# Side-chain changes in a minibinder against a nematode SUI1 domain-containing protein

The site on this nematode SUI1 domain-containing protein mixes aromatic and aliphatic side chains with charged residues and exposed backbone. A binder must cover the nonpolar surface while leaving each polar group with a partner or access to water. Here the binder is a helical protein of 67 residues. All structures and outcomes are computational predictions, and none has been measured.

Target sequence: MSITNLNKPKDAFEQLEDEEGTKQGFCHIRIQQRTGRKTITTVQGIAPEYDLKKICRYLKKEYNCNGTIVEHPEYGEVLQLTGDQRQQVKDFLCKVGIVKEENCKIHGF

Starting binder: DPLARQYMILLKFFKDFGYERERRALIEAVRRVEEAAGQMSEEERRRRLRRVMRRYARIAKEVLEPQ

The two are predicted to dock like this:
Amino acid sequence: MSITNLNKPKDAFEQLEDEEGTKQGFCHIRIQQRTGRKTITTVQGIAPEYDLKKICRYLKKEYNCNGTIVEHPEYGEVLQLTGDQRQQVKDFLCKVGIVKEENCKIHGF
Amino acid sequence: DPLARQYMILLKFFKDFGYERERRALIEAVRRVEEAAGQMSEEERRRRLRRVMRRYARIAKEVLEPQ
Repeated sequence: MSITNLNKPKDAFEQLEDEEGTKQGFCHIRIQQRTGRKTITTVQGIAPEYDLKKICRYLKKEYNCNGTIVEHPEYGEVLQLTGDQRQQVKDFLCKVGIVKEENCKIHGF
Repeated sequence: DPLARQYMILLKFFKDFGYERERRALIEAVRRVEEAAGQMSEEERRRRLRRVMRRYARIAKEVLEPQ
């Protein structure tokens, strides 16, 4: 009951498969809380013509975090970064022009 | 300021990937706008800076595409 009626920040997963999650060109940036106080930022939906390894390298260096690329059966390659890097990732992707602001959604708190 | 932030991101990007010619060209393009800034409105200055950033963002995107 209360889980399905969470505040807007905790409803991010409920919008995964709705209109925003299925629209072409949408990039989704999410936060996940692991055990304890550790967080992971995930990025899905970067267009396949971009080299995700280079993107990951830049983000790790400039934001002093670790990162990896994992294959998701449904979403393809997903970038994972340690910590809450949501705003930094959106800023980089939009400022370089990889994703338009209106097509990049930050989920989470 | 979004333009200043975009400028810094592009500079760091070109440095990180060894595109020093593009990095220097970006710096020079911004410098030219700023040298003329006293003879234009703030809106015109920002318009010119946006044009410069768009040009160099396009170059950065090309670096991120497969060969």

The binder meets the target through helix 1, helix 3 and its terminal loop. Each mutant is made from and compared with the baseline, the best design so far, and its changes are carried forward only if it improves on that design.

## 1. Binder Glu65

The mutant with tryptophan in place of Glu65 is dropped, as it is predicted to bind far worse. The glutamate, in the terminal loop, rests against target Tyr50. The bulky indole may be hard to accommodate, but the mutant's placement is too uncertain to tell.

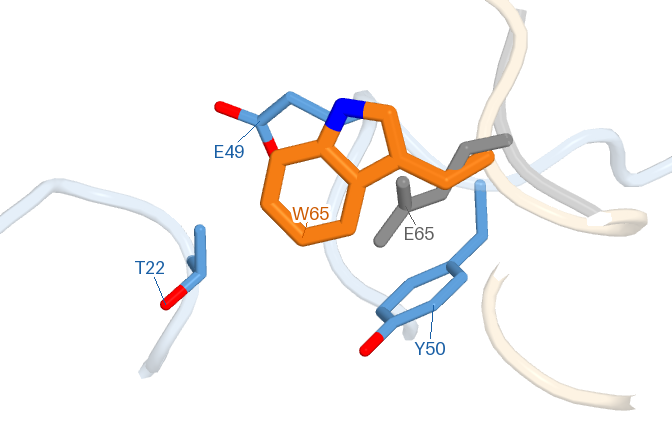
Tryptophan (orange) in place of Glu65 (gray), with target Glu49 and Tyr50 (blue). The close-ups each come from a single predicted structure, whose polar contacts are dashed; the discussion ignores those that don't recur across predictions.

## 2. Binder Lys12, Phe17 and Leu64

When leucine in place of Lys12, aspartate in place of Phe17 and methionine in place of Leu64 are modeled, the complex is greatly destabilized. In the baseline, Lys12 meets target Glu62, Phe17 covers target Lys54, Arg57 and Tyr58, and Leu64 touches target Lys54, Ile55 and Ile98. No reliable arrangement emerges. Trading a ring for a charge may be costly, though no change is isolated.

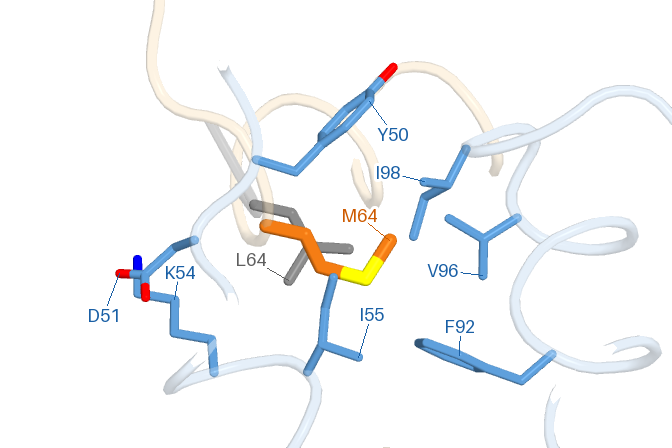
Methionine in place of Leu64, overlaid on the baseline pose, with target Lys54, Ile55 and Ile98.

## 3. Binder Pro2, Leu10 and Phe13

Combining glutamine in place of Pro2, tryptophan in place of Leu10 and tyrosine in place of Phe13 is a large predicted loss for binding. Pro2 and Leu10 only graze target Lys95 and Val96, respectively, while Phe13 lies against target Tyr58 and Phe92. The new contacts are unresolved, but the added bulk could crowd this face of helix 1.

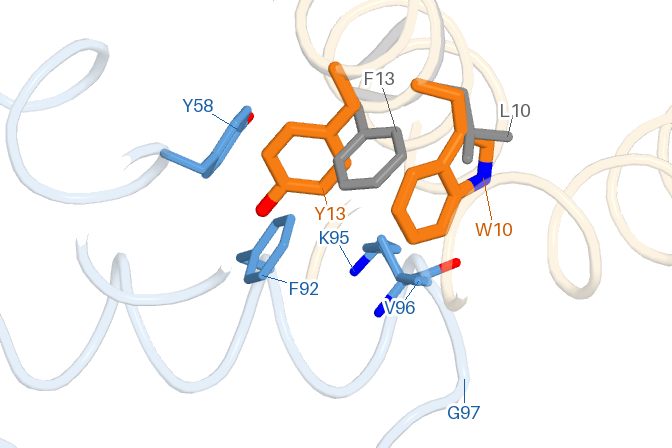
Tyrosine in place of Phe13 and tryptophan in place of Leu10, overlaid on the baseline pose, with target Tyr58, Phe92 and Val96.

## 4. Binder Ala57

Put simply, methionine in place of Ala57 is expected to make the binder stick much less tightly. The alanine methyl group on helix 3 sits against target Val96. The mutant has no dependable fit, perhaps because a long side chain holds the two surfaces apart.

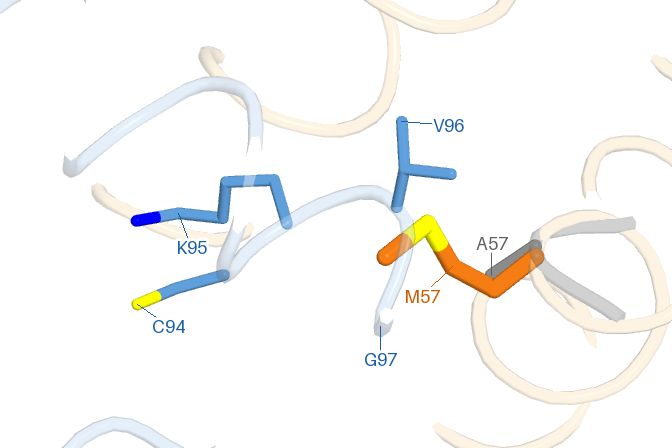
Methionine in place of Ala57, overlaid on the baseline pose, with target Lys95, Val96 and Gly97.

## 5. Binder Asp16

The mutant with serine in place of Asp16 shows no appreciable gain or loss in predicted binding. Aspartate forms a salt bridge with target Lys61 and a backbone hydrogen bond to target Arg57, but lies near the like charge of target Glu62. Serine touches target Tyr58 instead. Lost attraction and relieved repulsion may roughly cancel, and the baseline keeps Asp16.

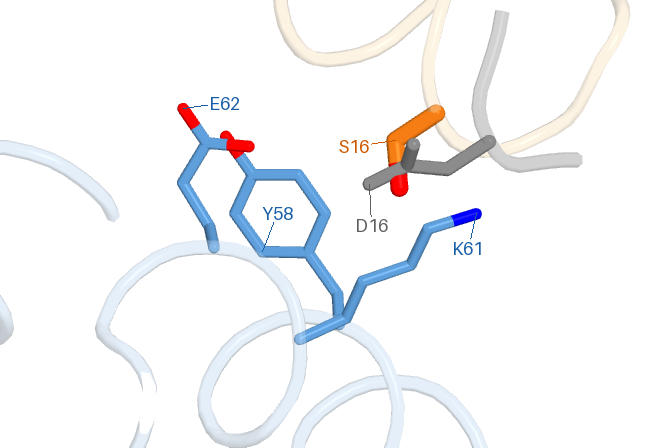
Serine in place of Asp16, with target Tyr58, Lys61 and Glu62.

## 6. Binder Leu64

When lysine in place of Leu64 is modeled, the complex is strongly destabilized. Leucine nestles against target Lys54, Ile55 and Ile98, and its backbone hydrogen-bonds to that of target Asp51. The lysine cannot be located reliably, but a positive charge among nonpolar groups and beside another lysine is probably unfavorable.

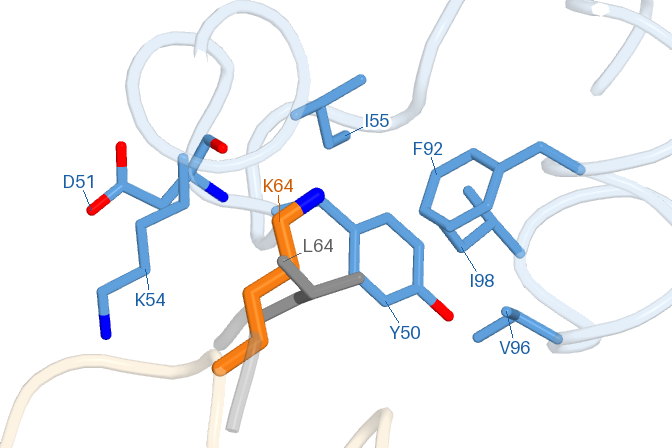
Lysine in place of Leu64, overlaid on the baseline pose, with target Asp51, Lys54, Ile55 and Ile98.

## 7. Binder Phe17, Lys61 and Leu64

Together, leucine in place of Phe17, arginine in place of Lys61 and tyrosine in place of Leu64 are a large loss for computed binding. Binder Lys61 lies along target Tyr50, Val96 and Gly97, while Phe17 and Leu64 both meet target Lys54. The mutant gives no trustworthy complex, and the loss cannot be assigned to any one change.

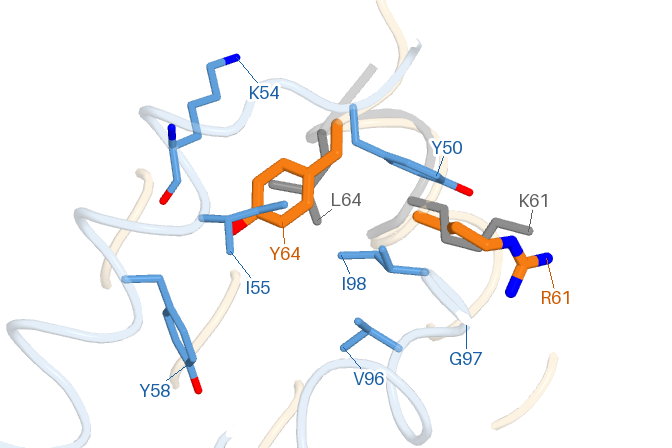
Tyrosine in place of Leu64 and arginine in place of Lys61, with target Tyr50, Lys54 and Val96.

## 8. Binder Ile9

Leucine in place of Ile9 is predicted to make the binder hold far less tightly. Isoleucine fits against target Asp91, Phe92 and Lys95, whereas the leucine mutant finds no clear docking position. Since the two residues are isomers, side-chain shape appears to matter here beyond hydrophobicity.

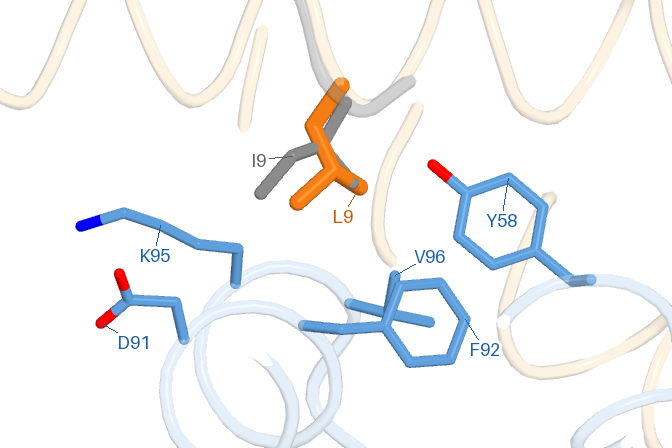
Leucine in place of Ile9, with target Asp91, Phe92 and Lys95.

## 9. Binder Arg5, Gln6 and Ile9

The mutant with tyrosine in place of Arg5, leucine in place of Gln6 and glycine in place of Ile9 is discarded, with far weaker predicted binding. Arg5 forms a salt bridge with target Asp91, and Gln6 hydrogen-bonds to the backbone of target Lys95. The new geometry is uncertain, but the replacements lack the charge, the amide and the Ile9 packing surface, any of which could matter.

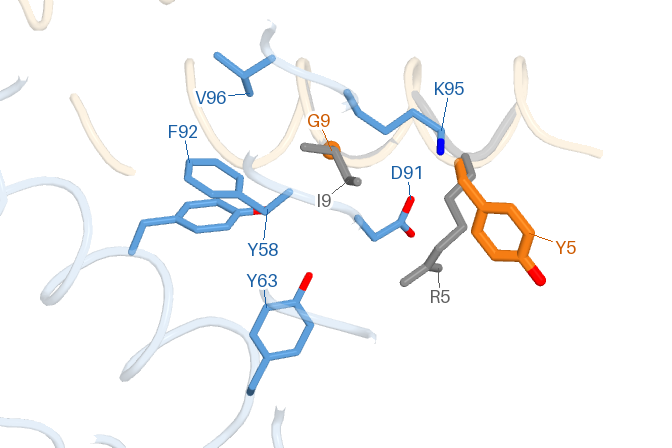
Glycine in place of Ile9 and tyrosine in place of Arg5, overlaid on the baseline pose, with target Asp91, Phe92 and Lys95.

## 10. Binder Gln6

When glutamate in place of Gln6 is modeled, the complex is severely destabilized. The glutamine amide can donate a hydrogen bond to the backbone of target Lys95, which a carboxylate of similar size cannot. That difference is a plausible cause, although the mutant's own contacts remain undefined.

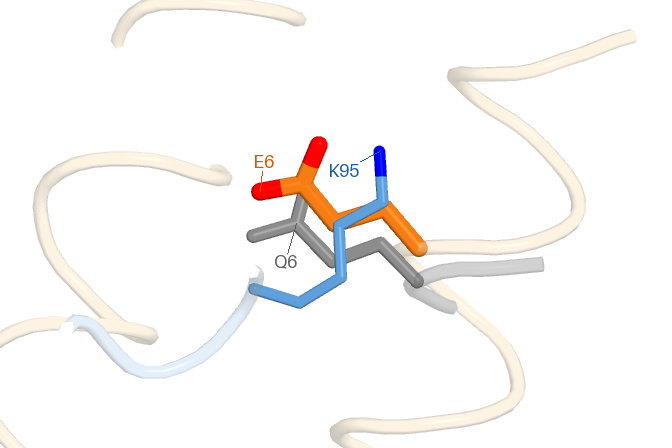
Glutamate in place of Gln6, with target Lys95.

## 11. Binder Arg5, Ala60 and Glu65

Glutamate in place of Arg5, threonine in place of Ala60 and tyrosine in place of Glu65 amount to a large predicted loss for binding. Originally, Arg5 pairs with target Asp91, Ala60 brushes target Val96 and Glu65 meets target Tyr50. Repulsion from Asp91 could contribute, but no convincing structure results and the effects are not separable.

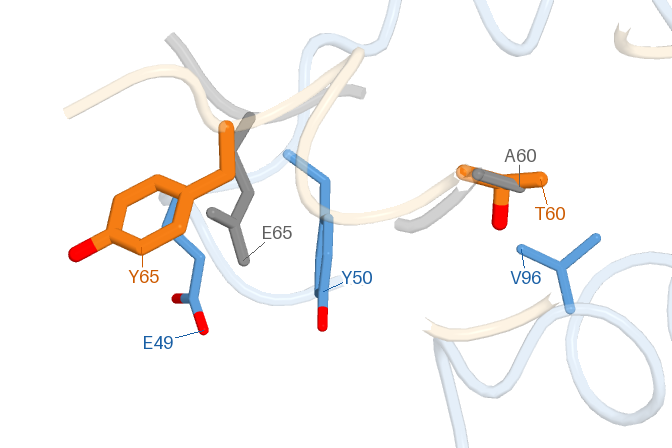
Tyrosine in place of Glu65 and threonine in place of Ala60, overlaid on the baseline pose, with target Glu49, Tyr50 and Val96.

## 12. Binder Phe17, Ala57 and Leu64

In short, lysine in place of Phe17, aspartate in place of Ala57 and phenylalanine in place of Leu64 are expected to make the binder stick far less tightly. Its position becomes unclear. In the baseline geometry, the changes would put a positive charge near target Lys54 and Arg57, a carboxylate against target Val96 and a larger group by target Ile55. Each may be unfavorable.

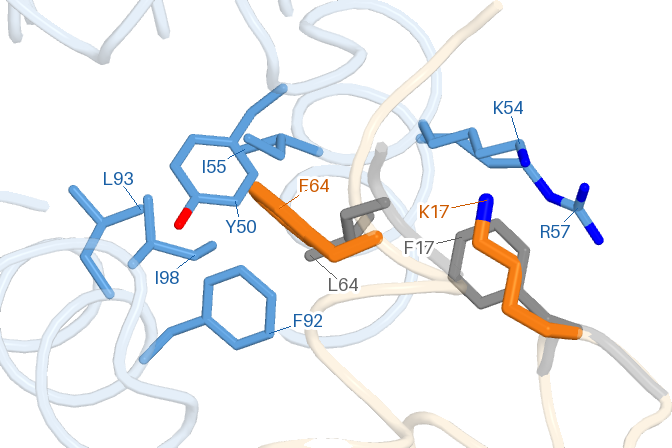
Phenylalanine in place of Leu64 and lysine in place of Phe17, overlaid on the baseline pose, with target Lys54, Ile55 and Arg57.

## 13. Binder Gln6, Ile9 and Leu64

The mutant with asparagine in place of Gln6, phenylalanine in place of Ile9 and lysine in place of Leu64 is dropped for much poorer computed binding. It has no well-defined interface. This lysine is already damaging alone in mutant 6, so little can be inferred about the shorter amide near target Lys95 or the ring near target Phe92.

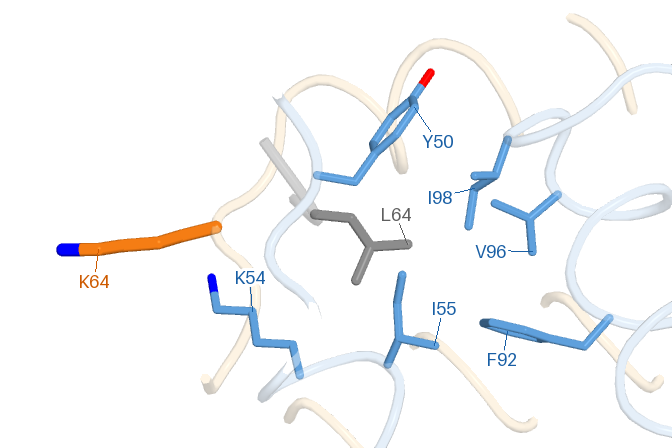
Lysine in place of Leu64, overlaid on the baseline pose, with target Lys54, Ile55 and Phe92.

## 14. Binder Lys61

When tyrosine in place of Lys61 is modeled, the complex is greatly destabilized. The flexible lysine runs across target Tyr50, Val96 and Gly97. A rigid, uncharged ring may follow that surface poorly, though the model is too uncertain to show where it lies.

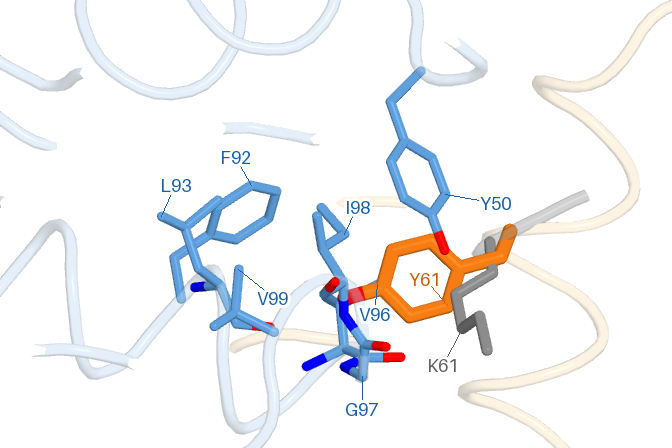
Tyrosine in place of Lys61, overlaid on the baseline pose, with target Tyr50, Val96 and Gly97.

## 15. Binder Ile9

Phenylalanine in place of Ile9 is a large loss for predicted binding. No credible arrangement replaces the isoleucine's contacts with target Asp91, Phe92 and Lys95. Together with mutant 8, this suggests a space suited to a compact, beta-branched side chain.

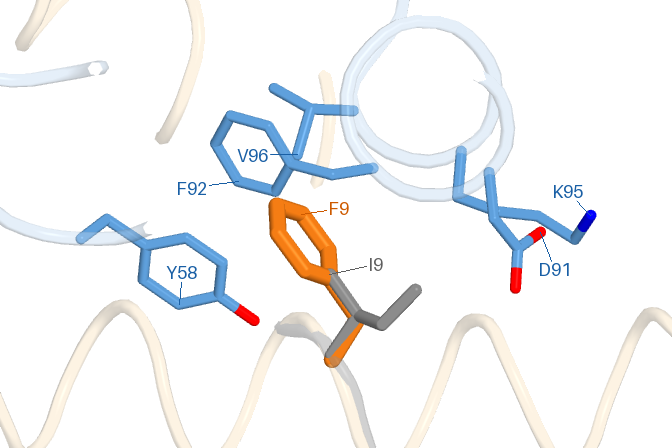
Phenylalanine in place of Ile9, with target Asp91, Phe92 and Lys95.

## 16. Binder Lys61

Put simply, arginine in place of Lys61 is predicted to make the binder stick far more tightly. Arginine keeps the contacts with target Tyr50, Val96 and Gly97, reaches target Ile98 and hydrogen-bonds to the Val96 backbone. Its longer reach and guanidinium donors probably suit this stretch of backbone. Elsewhere, binder Glu65 gains a backbone hydrogen bond to target Lys54, and binder Pro66 leaves target Glu49.

This mutant becomes the baseline. The same arginine appears in mutant 7, which points to the accompanying changes as the source of that loss.

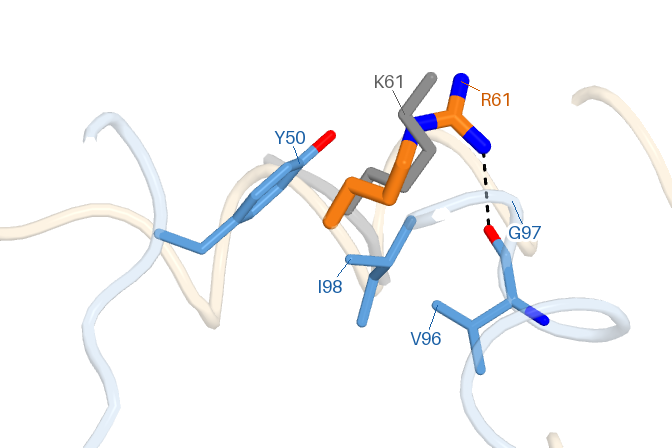
Arginine in place of Lys61, with target Tyr50, Val96, Gly97 and Ile98.

## 17. Binder Lys12, Phe13 and Glu65

The mutant with serine in place of Lys12, valine in place of Phe13 and methionine in place of Glu65 is kept, as it is predicted to bind better. Position 12 exchanges contact with target Glu62 for packing and a hydrogen bond with target Tyr58. Val13 still touches Tyr58 but does not reach target Phe92. Met65 retains the backbone hydrogen bond to target Lys54 and lies against target Glu49 and Tyr50, where a flexible, neutral chain may fit better than an acid.

Elsewhere, binder Arg5 gains a hydrogen bond to target Tyr63, and Leu10 settles against target Val96. Binder Leu64 shifts from target Lys54 and Ile55 to Phe92, and Asp16 loses its packing against target Glu62. The gain may reflect this broader adjustment and belongs to the changes as a group.

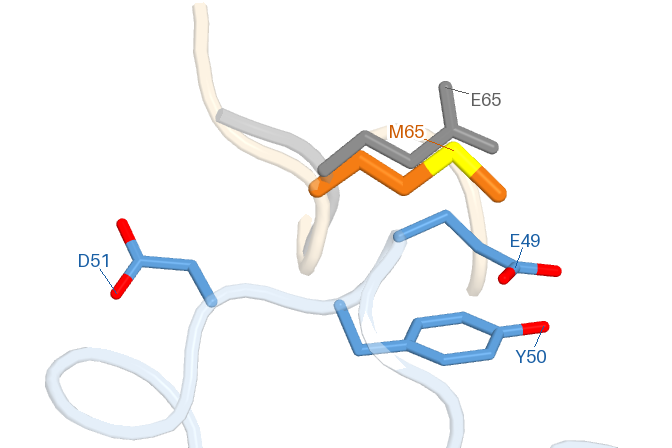
Methionine in place of Glu65, with target Glu49, Tyr50 and Asp51.

## The final design and what the predictions favor

Mutant 17 is the best design overall, with far better predicted binding than the start and a confidently modeled interface. It carries forward Ser12, Val13, Arg61 and Met65.

Final binder: DPLARQYMILLSVFKDFGYERERRALIEAVRRVEEAAGQMSEEERRRRLRRVMRRYARIAREVLMPQ

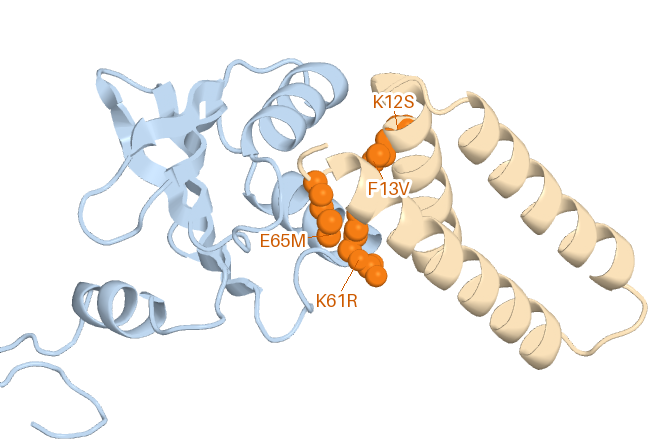
The final complex, with the target pale blue, the binder pale orange and side chains that differ from the start as orange spheres.

On binder helix 1, the predictions favor isoleucine at position 9, against target Phe92, and glutamine at position 6, bonding to the backbone of target Lys95. Arg5 pairs with target Asp91, and Phe17 covers target Lys54, Arg57 and Tyr58, although neither is tested alone. Small residues at positions 12 and 13 suit target Tyr58, at least alongside Met65. Position 16 accepts aspartate or serine.

On helix 3, the clearest preference is arginine at position 61, which combines packing with a hydrogen bond to the backbone of target Val96. The predictions also favor a small alanine at position 57 and a nonpolar leucine at position 64, with binder residues 63 to 65 making backbone hydrogen bonds to target Asp51 and Lys54.

The changes to avoid, each a large predicted loss alone, are glutamate at binder position 6, leucine or phenylalanine at 9, methionine at 57, tyrosine at 61, lysine at 64 and tryptophan at 65. The site appears to reward closely fitted nonpolar groups and hydrogen bonds to its backbone more than added bulk.